The target, PRL2-8: MSTLPVFRWHLAPDGYATRRQLRARDLRPGGQDVAAQLERPRRRGRPPLVAYLYRVDLAKPVRPMTAGRWRAHAAMMRARRTCPECHRDAGYVIPPTLGTCVTCAYPEEQRAA

The starting design, a 73-residue minibinder: SLQEALEFIEDFAMDNPKLSKLFDALKNMLDNAGKLSKLQIKYLLEAWREDFRENGYDVDDEFDYIMRYYGVQ

This is the structural model for those sequences.
């Protein structure tokens, strides 16, 4: 049977963890199959949101980030914060739906603030 | 709590690479929210909520809580 057990958020038994919970313990799923699901109902009878749970006892340590990878990550994050309109580092990642920093998207309101 | 809202969004985003990147961006902005005006926070949260919506991820309740937490709704 390939049907996974399903739990509600915060009600999964000990021994199961989300990627977030594993990350908090410096772990990753480590190539294991999904072990269970979490569900949360949506408003107005929409299909529930589903997340995946992994077995803690099969999880593997996260790999350390080398200095070179840290520098590459920092450069990538700097690029994601750079507004394509004004070319400044906005101090936050540019949201795809906005497409620019807030100052460029709402110039009058930023001046009034 | 704010932590609980963010943990929920994260748990349901981490298995989708697009949503995981959106969550990372949201968290980064909130970690630096002290450098932003309330109006900037409002517009950014509205934009992030729309990004999640466009990806079919209904976390509007969590965004409503976050926006009230920052006093922008």
């Amino acid at each position: 049977m390939s049907t996974l057990p399903v739990f509600r958020w915060h009600l999964a038994p000990d021994g199961y963890a989300t990627r977030r919970q594993l990350r908090a313990r410096d772990l990753r799923p480590g190539g294991q199959d999904v072990a269970a699901q979490l569900e949360r109902p949506r408003r107005r009878g929409r299909p529930p949101l589903v997340a995946y749970l992994y077995r803690v006892d099969l999880a593997k340590p996260v790999r350390p980030m080398t200095a070179g990878r840290w520098r590459a990550h920092a450069a990538m994050m700097r690029a994601r914060r750079t507004c394509p309109e004004c070319h400044r580092d906005a101090g936050y990642v540019i949201p795809p739906t906005l497409g620019t920093c807030v100052t460029c998207a709402y110039p009058e309101e930023q001046r009034a603030a | 709590s704010l932590q609980e809202a963010l943990e929920f969004i994260e748990d349901f985003a981490m298995d989708n690479p697009k949503l995981s990147k959106l969550f990372d961006a949201l968290k980064n902005m909130l970690d630096n929210a002290g450098k932003l005006s309330k109006l900037q926070i409002k517009y950014l949260l509205e934009a992030w909520r729309e990004d999640f919506r466009e990806n079919g991820y209904d976390v509007d309740d969590e965004f409503d809580y976050i926006m009230r937490y920052y006093g922008v709704q």

The site had two parts. The binder's first helix lay against target Trp9, Leu38 and Leu49, a nonpolar patch bordered by Arg19, Arg20 and Arg40. Its second and third helices covered the target loop from Tyr92 to Thr97 and reached toward Val102, Tyr106 and Glu109. All structures and binding outcomes described here were computed, not measured. Each round mutated the incumbent, the best design up to that point.

## Round 1

The mutation p.Tyr43Arg ranked higher than the starting design and became the incumbent. In the binder's third helix, Tyr43 had rested against target Val102, Tyr106 and Glu109. Arginine stayed against Tyr106 and formed a salt bridge with Glu109, so charge pairing probably explained the gain.

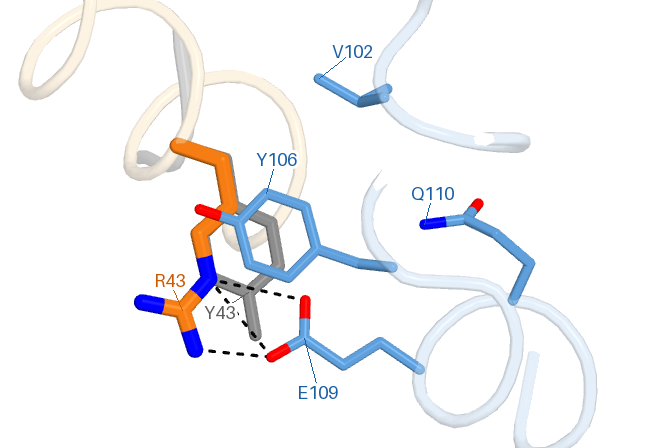
The p.Tyr43Arg site, with the old side chain in gray, the new one in orange, and target Val102, Tyr106, Glu109 and Gln110 in blue. In every panel, a dashed line is a polar contact in that particular model; the text counts only contacts that most of the models share.

## Round 2

The combination p.Glu4Ile + p.Arg43Leu + p.Asp51Val + p.Asp58Trp ranked far lower and was dropped. No reliable binding pose emerged. The replaced residues had supplied salt bridges to target Glu109 and Arg46 and hydrogen bonds to Thr97. Trading four charged side chains for hydrophobic ones plausibly removed too much polar complementarity.

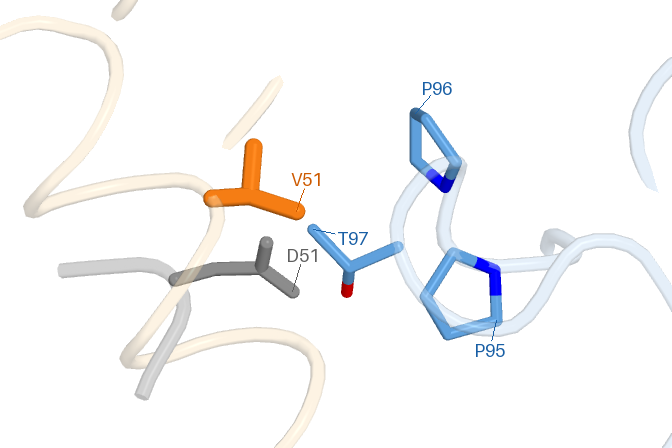
The p.Asp51Val site with target Pro95, Pro96 and Thr97.

## Round 3

With p.Leu36Met, the ranking was essentially unchanged, and leucine stayed. Both side chains reached from a binder loop to target Tyr92, suggesting that either nonpolar group served that ring.

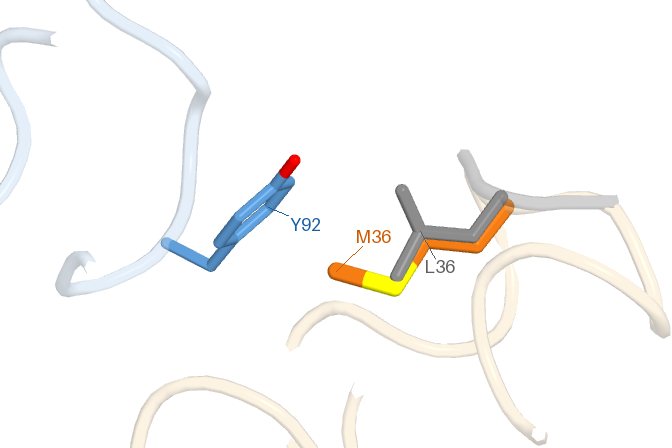
The p.Leu36Met site beside target Tyr92.

## Round 4

The variant p.Glu4Gln + p.Glu10Asn + p.Arg43Val + p.Asp64Thr heavily underperformed the incumbent in silico. Binder Val43 touched target Leu98, Val102 and Tyr106 but could not pair with Glu109. Around target Arg20, binder Glu7 lost its salt bridge while Asn10 and Asp24 gained polar contacts. The missing Glu109 pair may have contributed, although four mutations shared this result.

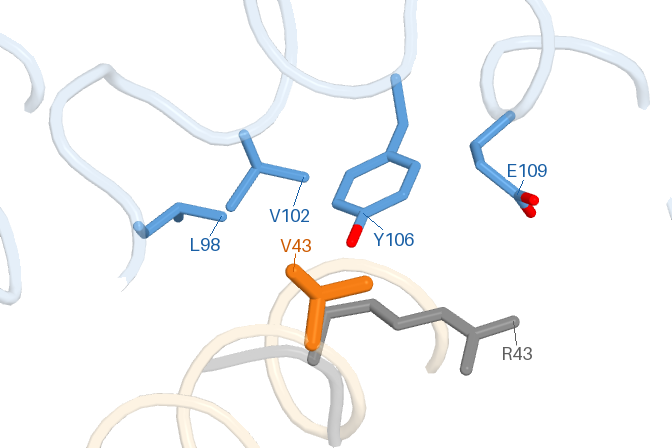
The p.Arg43Val site with target Leu98, Val102, Tyr106 and Glu109.

## Round 5

After p.Asp15Ser + p.Arg43Tyr, the modelled interaction got weaker, and neither mutation was kept. In the loop after the binder's first helix, Ser15 still touched target Tyr52 but lacked aspartate's salt bridge to Arg19 and hydrogen bond to Tyr54. Binder Tyr43 gave up the bridge to target Glu109. Losing charge pairs at both parts of the site was a likely cause.

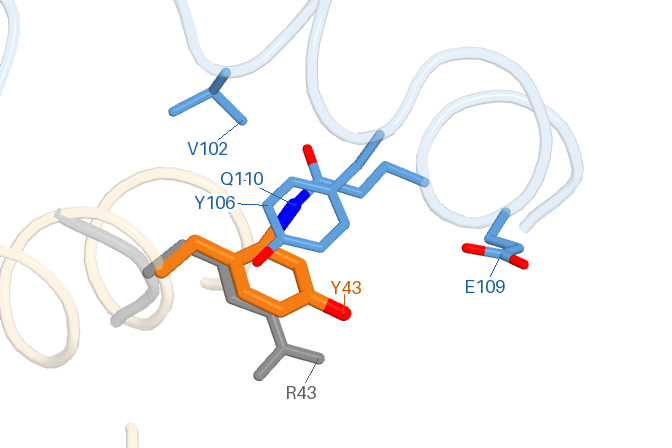
The p.Arg43Tyr site with target Val102, Tyr106, Glu109 and Gln110.

## Round 6

The set p.Glu7Asn + p.Phe8Ile + p.Ala25Gly + p.Asp58Gln outperformed the incumbent in silico, and all four mutations were carried forward. Locally, the binder lost contacts: Asn7 and Gln58 gave up salt bridges to target Arg20 and Arg46, Gly25 only grazed target Val93, and Ile8 kept target Trp9 and Arg40 but left Leu49. However, binder Phe12 gained contacts with target Trp9, Leu38 and Glu39. A smaller residue one helical turn away may have let that ring settle, though no variant isolated the effect.

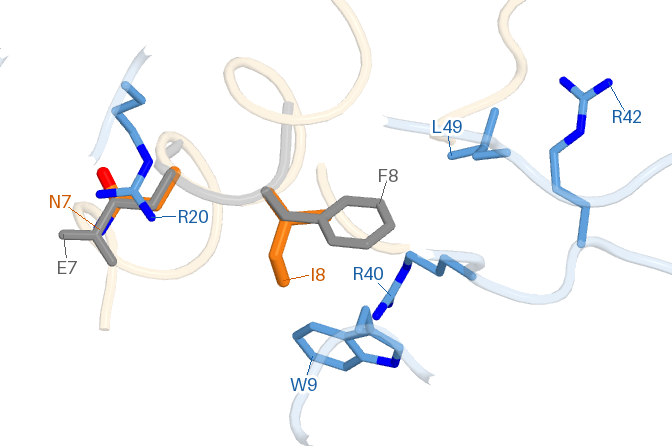
The p.Phe8Ile and p.Glu7Asn sites with target Trp9, Arg20, Arg40, Arg42 and Leu49.

## Round 7

The pair p.Asp15Asn + p.Trp48Phe ranked about level with the incumbent and was not adopted. Binder Asn15 lost the salt bridge to target Arg19 but hydrogen-bonded to the backbone of Val50 and Tyr52, perhaps in compensation. In the third helix, Phe48 touched only target Pro95, where tryptophan had spanned Val93 to Pro96. The contacts did not explain why this cost so little.

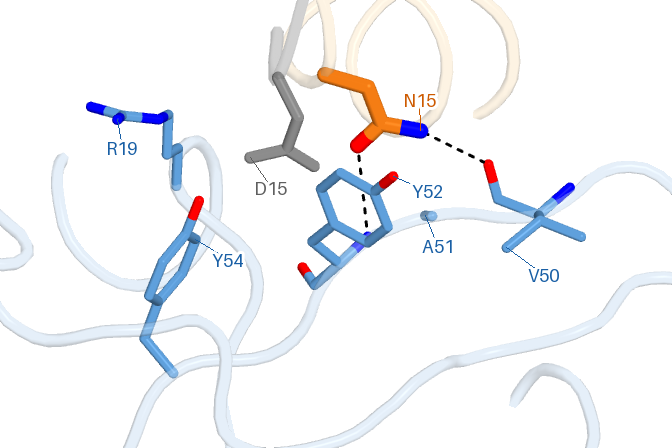
The p.Asp15Asn site with target Arg19, Val50, Tyr52 and Tyr54.

## Round 8

Carrying p.Met14Ser + p.Glu54Lys, the design was expected to be a stronger binder and took over as incumbent. In the first helix, Ser14 kept methionine's contact with target Arg19 but not Arg20. In the third, Lys54 hydrogen-bonded to target Thr97, which glutamate had scarcely reached, while binder Ala47 and Asp51 each lost a hydrogen bond to that threonine. Either the new bond or the smaller polar residue beside the arginines could have helped.

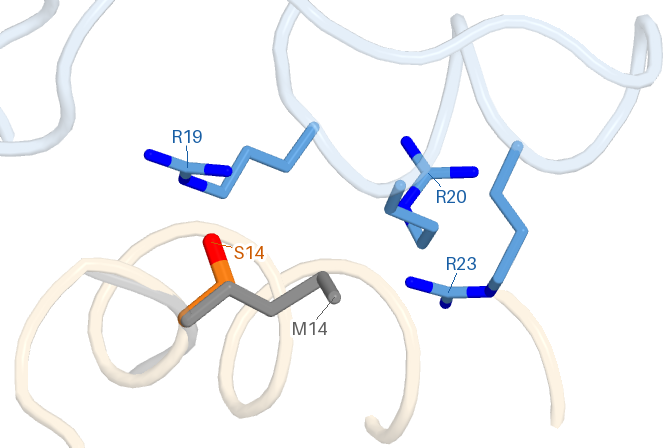
The p.Met14Ser site with target Arg19, Arg20 and Arg23.

## Round 9

Introducing p.Lys21Gln made no appreciable difference to the ranking, so lysine remained. In the binder's second helix, Lys21 sat near the like charge of target Arg80. Glutamine removed that pairing and preserved the packing and backbone hydrogen bond, suggesting that any repulsion had been minor.

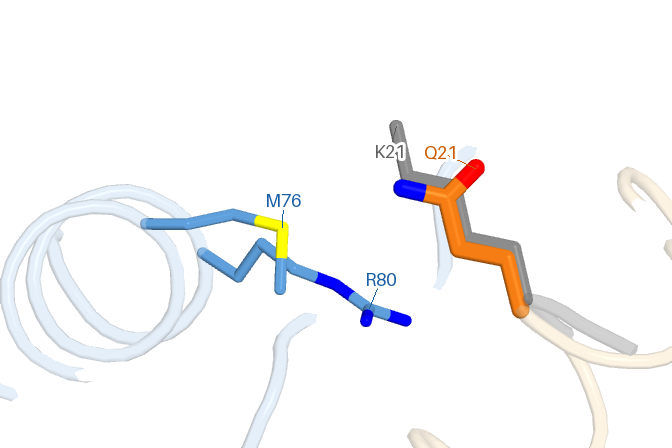
The p.Lys21Gln site with target Met76 and Arg80.

## Round 10

For p.Phe12Tyr + p.Leu36Tyr + p.Trp48Leu + p.Lys54Phe, the modelled interaction held roughly steady, and the incumbent stood. Binder Tyr12 retained only target Leu49 from phenylalanine's broad footprint, Leu48 retained only target Pro95, and Phe54 lost the hydrogen bond to target Thr97. New hydrogen bonds, from binder Tyr36 to the target Gly91 backbone and from binder Asp51 to Thr97, may have offset these losses.

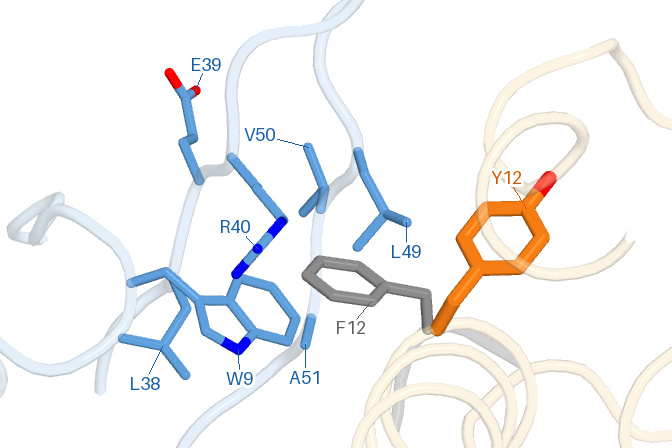
The p.Phe12Tyr site with target Trp9, Leu38 to Arg40, and Leu49 to Ala51.

## Round 11

The double mutant p.Trp48Leu + p.Asp51Tyr ranked lower and was set aside. Binder Leu48 again touched only target Pro95. Its neighbor Tyr51 lay against target Pro96 and Thr97 without aspartate's hydrogen bond to the Thr97 backbone, and binder Lys54 also lost its bond to Thr97. Since Leu48 had been tolerated in another combination, position 51 was the likelier cause.

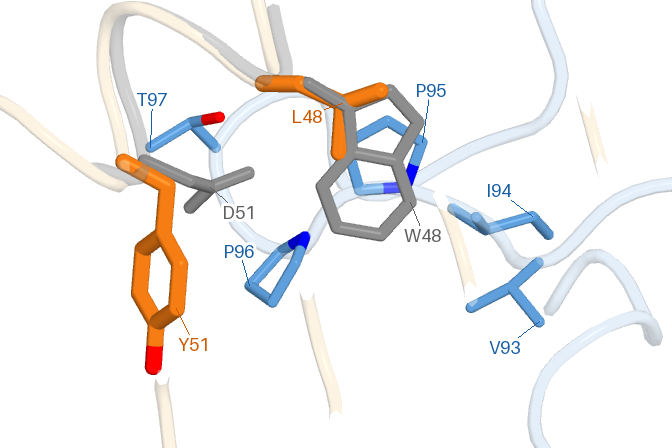
The p.Trp48Leu and p.Asp51Tyr sites along target Val93 to Thr97.

## Round 12

With p.Asp11Ile + p.Leu39His + p.Arg43Asn + p.Asp61Ala, the design was expected to be a weaker binder and was not retained. In the first helix, Asp11 had hydrogen-bonded to target Thr18 and paired with Arg20, whereas isoleucine only brushed the surface. Binder Ala61 lost a salt bridge to the target's own Arg43. Binder His39 and Asn43 both hydrogen-bonded to target Glu109, apparently too little to replace the lost charge pairs.

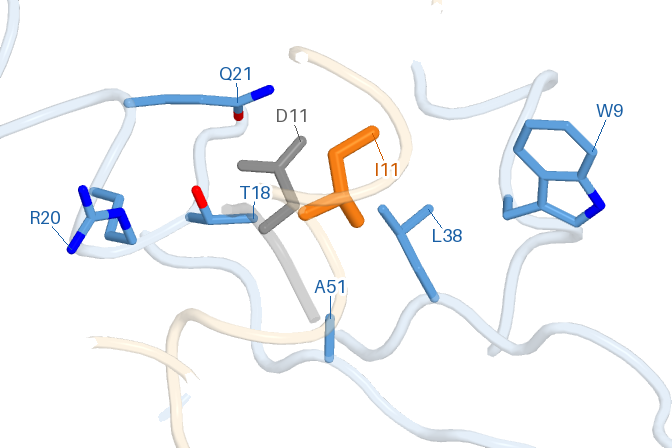
The p.Asp11Ile site with target Trp9, Thr18, Arg20 and Gln21.

## Round 13

The mutations p.Asn7Gln + p.Ser14Arg + p.Asn28Leu + p.Val59Asn made the modelled interaction much weaker and were discarded. Binder Arg14 brought a positive charge near target Arg20, from which binder Gln7 had disengaged. In the second helix, Asn28 had touched target Met77 and hydrogen-bonded to the Val93 backbone. Leucine, whose side chain cannot form that bond, lay against target Arg81 instead. Both repulsion and the lost bond could have mattered.

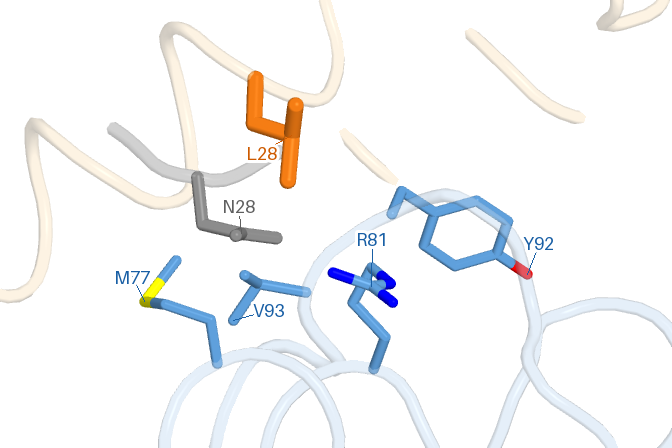
The p.Asn28Leu site with target Met77, Arg81, Tyr92 and Val93.

## Round 14

On its own, p.Ile8Val performed on a par with the incumbent in silico, and isoleucine was kept. Valine still reached target Trp9 and Arg40 from the first helix, so the shorter branched side chain seemed sufficient.

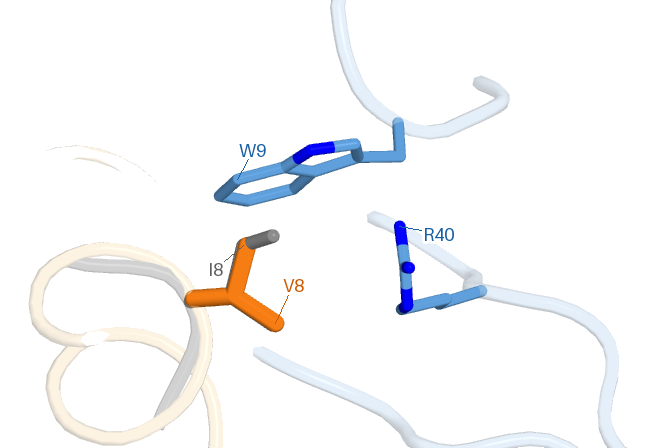
The p.Ile8Val site with target Trp9 and Arg40.

## Round 15

Together, p.Asn7Leu + p.Leu22Asp ranked far below the incumbent. Binder Leu7 touched target Arg20, as asparagine had. In the second helix, Asp22 lost leucine's contact with target Pro96, while binder Trp48 left target Ile94 and binder Asp51 lost its bond to the target Thr97 backbone. A charge in this nonpolar position probably unsettled the fit to the loop.

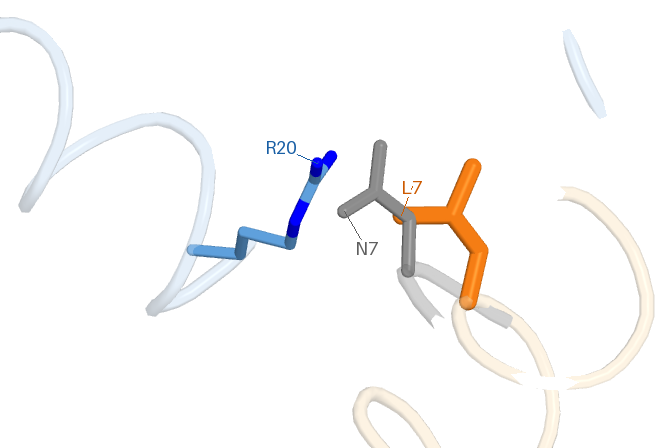
The p.Asn7Leu site beside target Arg20.

## Round 16

The variant p.Ile8Trp + p.Ser14Gln + p.Met29Val + p.Asp51Asn was expected to be a much weaker binder and went no further. Bulky Trp8 touched target Arg40 and Leu49 but not Trp9, and binder Asp11 lost target Thr18. Binder Val29 hardly reached target Tyr92, while binder Asn51 bonded to the side chain of target Thr97 instead of its backbone. With both parts of the site disturbed, no single cause could be assigned.

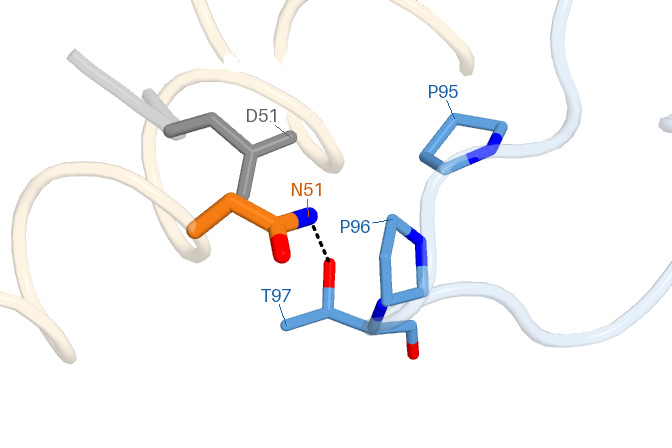
The p.Asp51Asn site with target Pro95, Pro96 and Thr97.

## Round 17

After p.Val59Phe, the ranking stayed about the same, and valine remained. The larger ring extended from a binder loop onto target Leu49, while binder Asp11 lost contact with target Trp9. The added packing brought no evident net benefit.

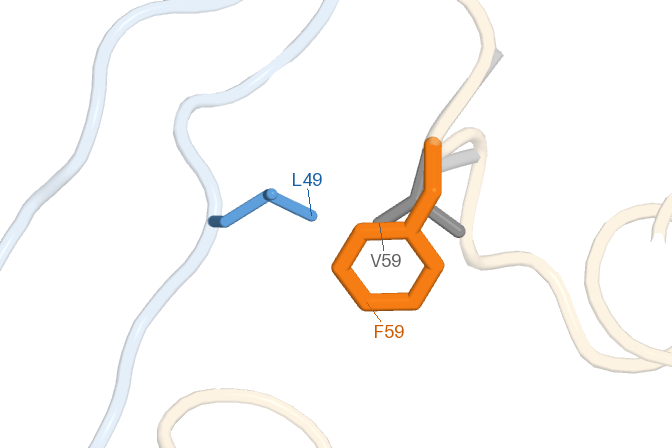
The p.Val59Phe site beside target Leu49.

## Round 18

The mutation p.Glu4Asn left the modelled interaction much as it was and was not adopted. Binder Glu4 had only skimmed target His10, and asparagine made no lasting contact, consistent with a position at the edge of the interface.

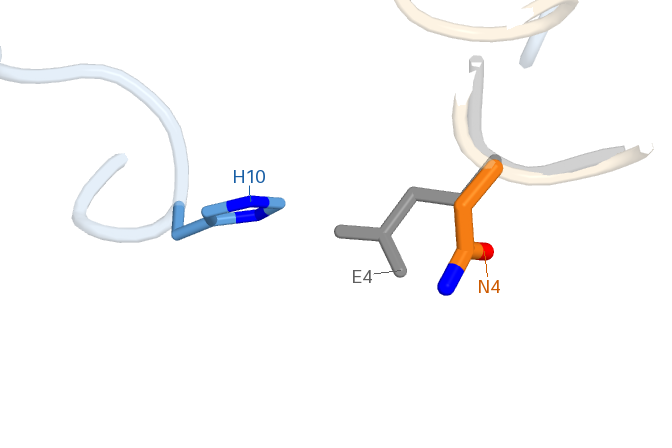
The p.Glu4Asn site beside target His10.

## The resulting design

The best design came from round 8 and ranked far higher than the start. It carried p.Glu7Asn + p.Phe8Ile + p.Met14Ser + p.Ala25Gly + p.Tyr43Arg + p.Glu54Lys + p.Asp58Gln, and its interface was predicted with confidence.

Its sequence: SLQEALNIIEDFASDNPKLSKLFDGLKNMLDNAGKLSKLQIKRLLEAWREDFRKNGYQVDDEFDYIMRYYGVQ

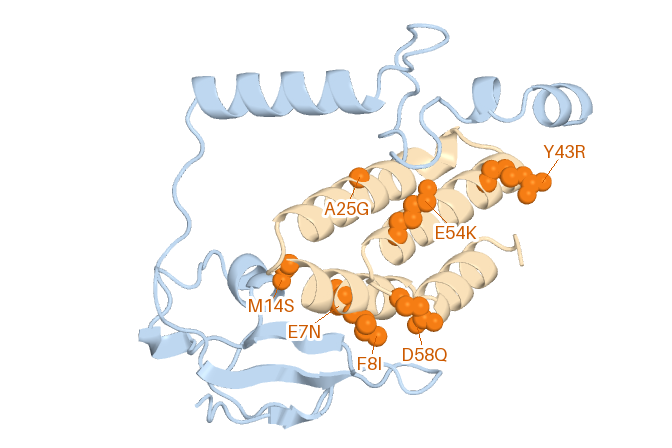
The whole final complex, with the target in pale blue, the binder in pale orange, and side chains that differ from the start as orange spheres.

## What the target wanted from a binder

At the arginine-bordered patch, the predictions favored a modest branched residue, isoleucine or valine, at binder position 8 beside an aromatic ring at 12. Around these, binder Asp11 paired with target Arg20, a small polar residue sat at 14, and aspartate or asparagine at 15 hydrogen-bonded to the target strand.

Along the target's Tyr92 to Thr97 loop, they favored nonpolar binder residues at 22, 29, 36, 44 and 48, with some latitude at 36 and 48. Binder Asn28 and Asp51 bonded to the loop's backbone, and Lys54 to its Thr97 side chain. The clearest single preference was arginine at binder position 43, opposite target Glu109.

Every variant that replaced binder Arg43, Asp51 or Asp11 ranked lower, as did those with a charge at 22 or arginine at 14. These changes always came with other mutations, so avoiding them remained an inference from the predictions.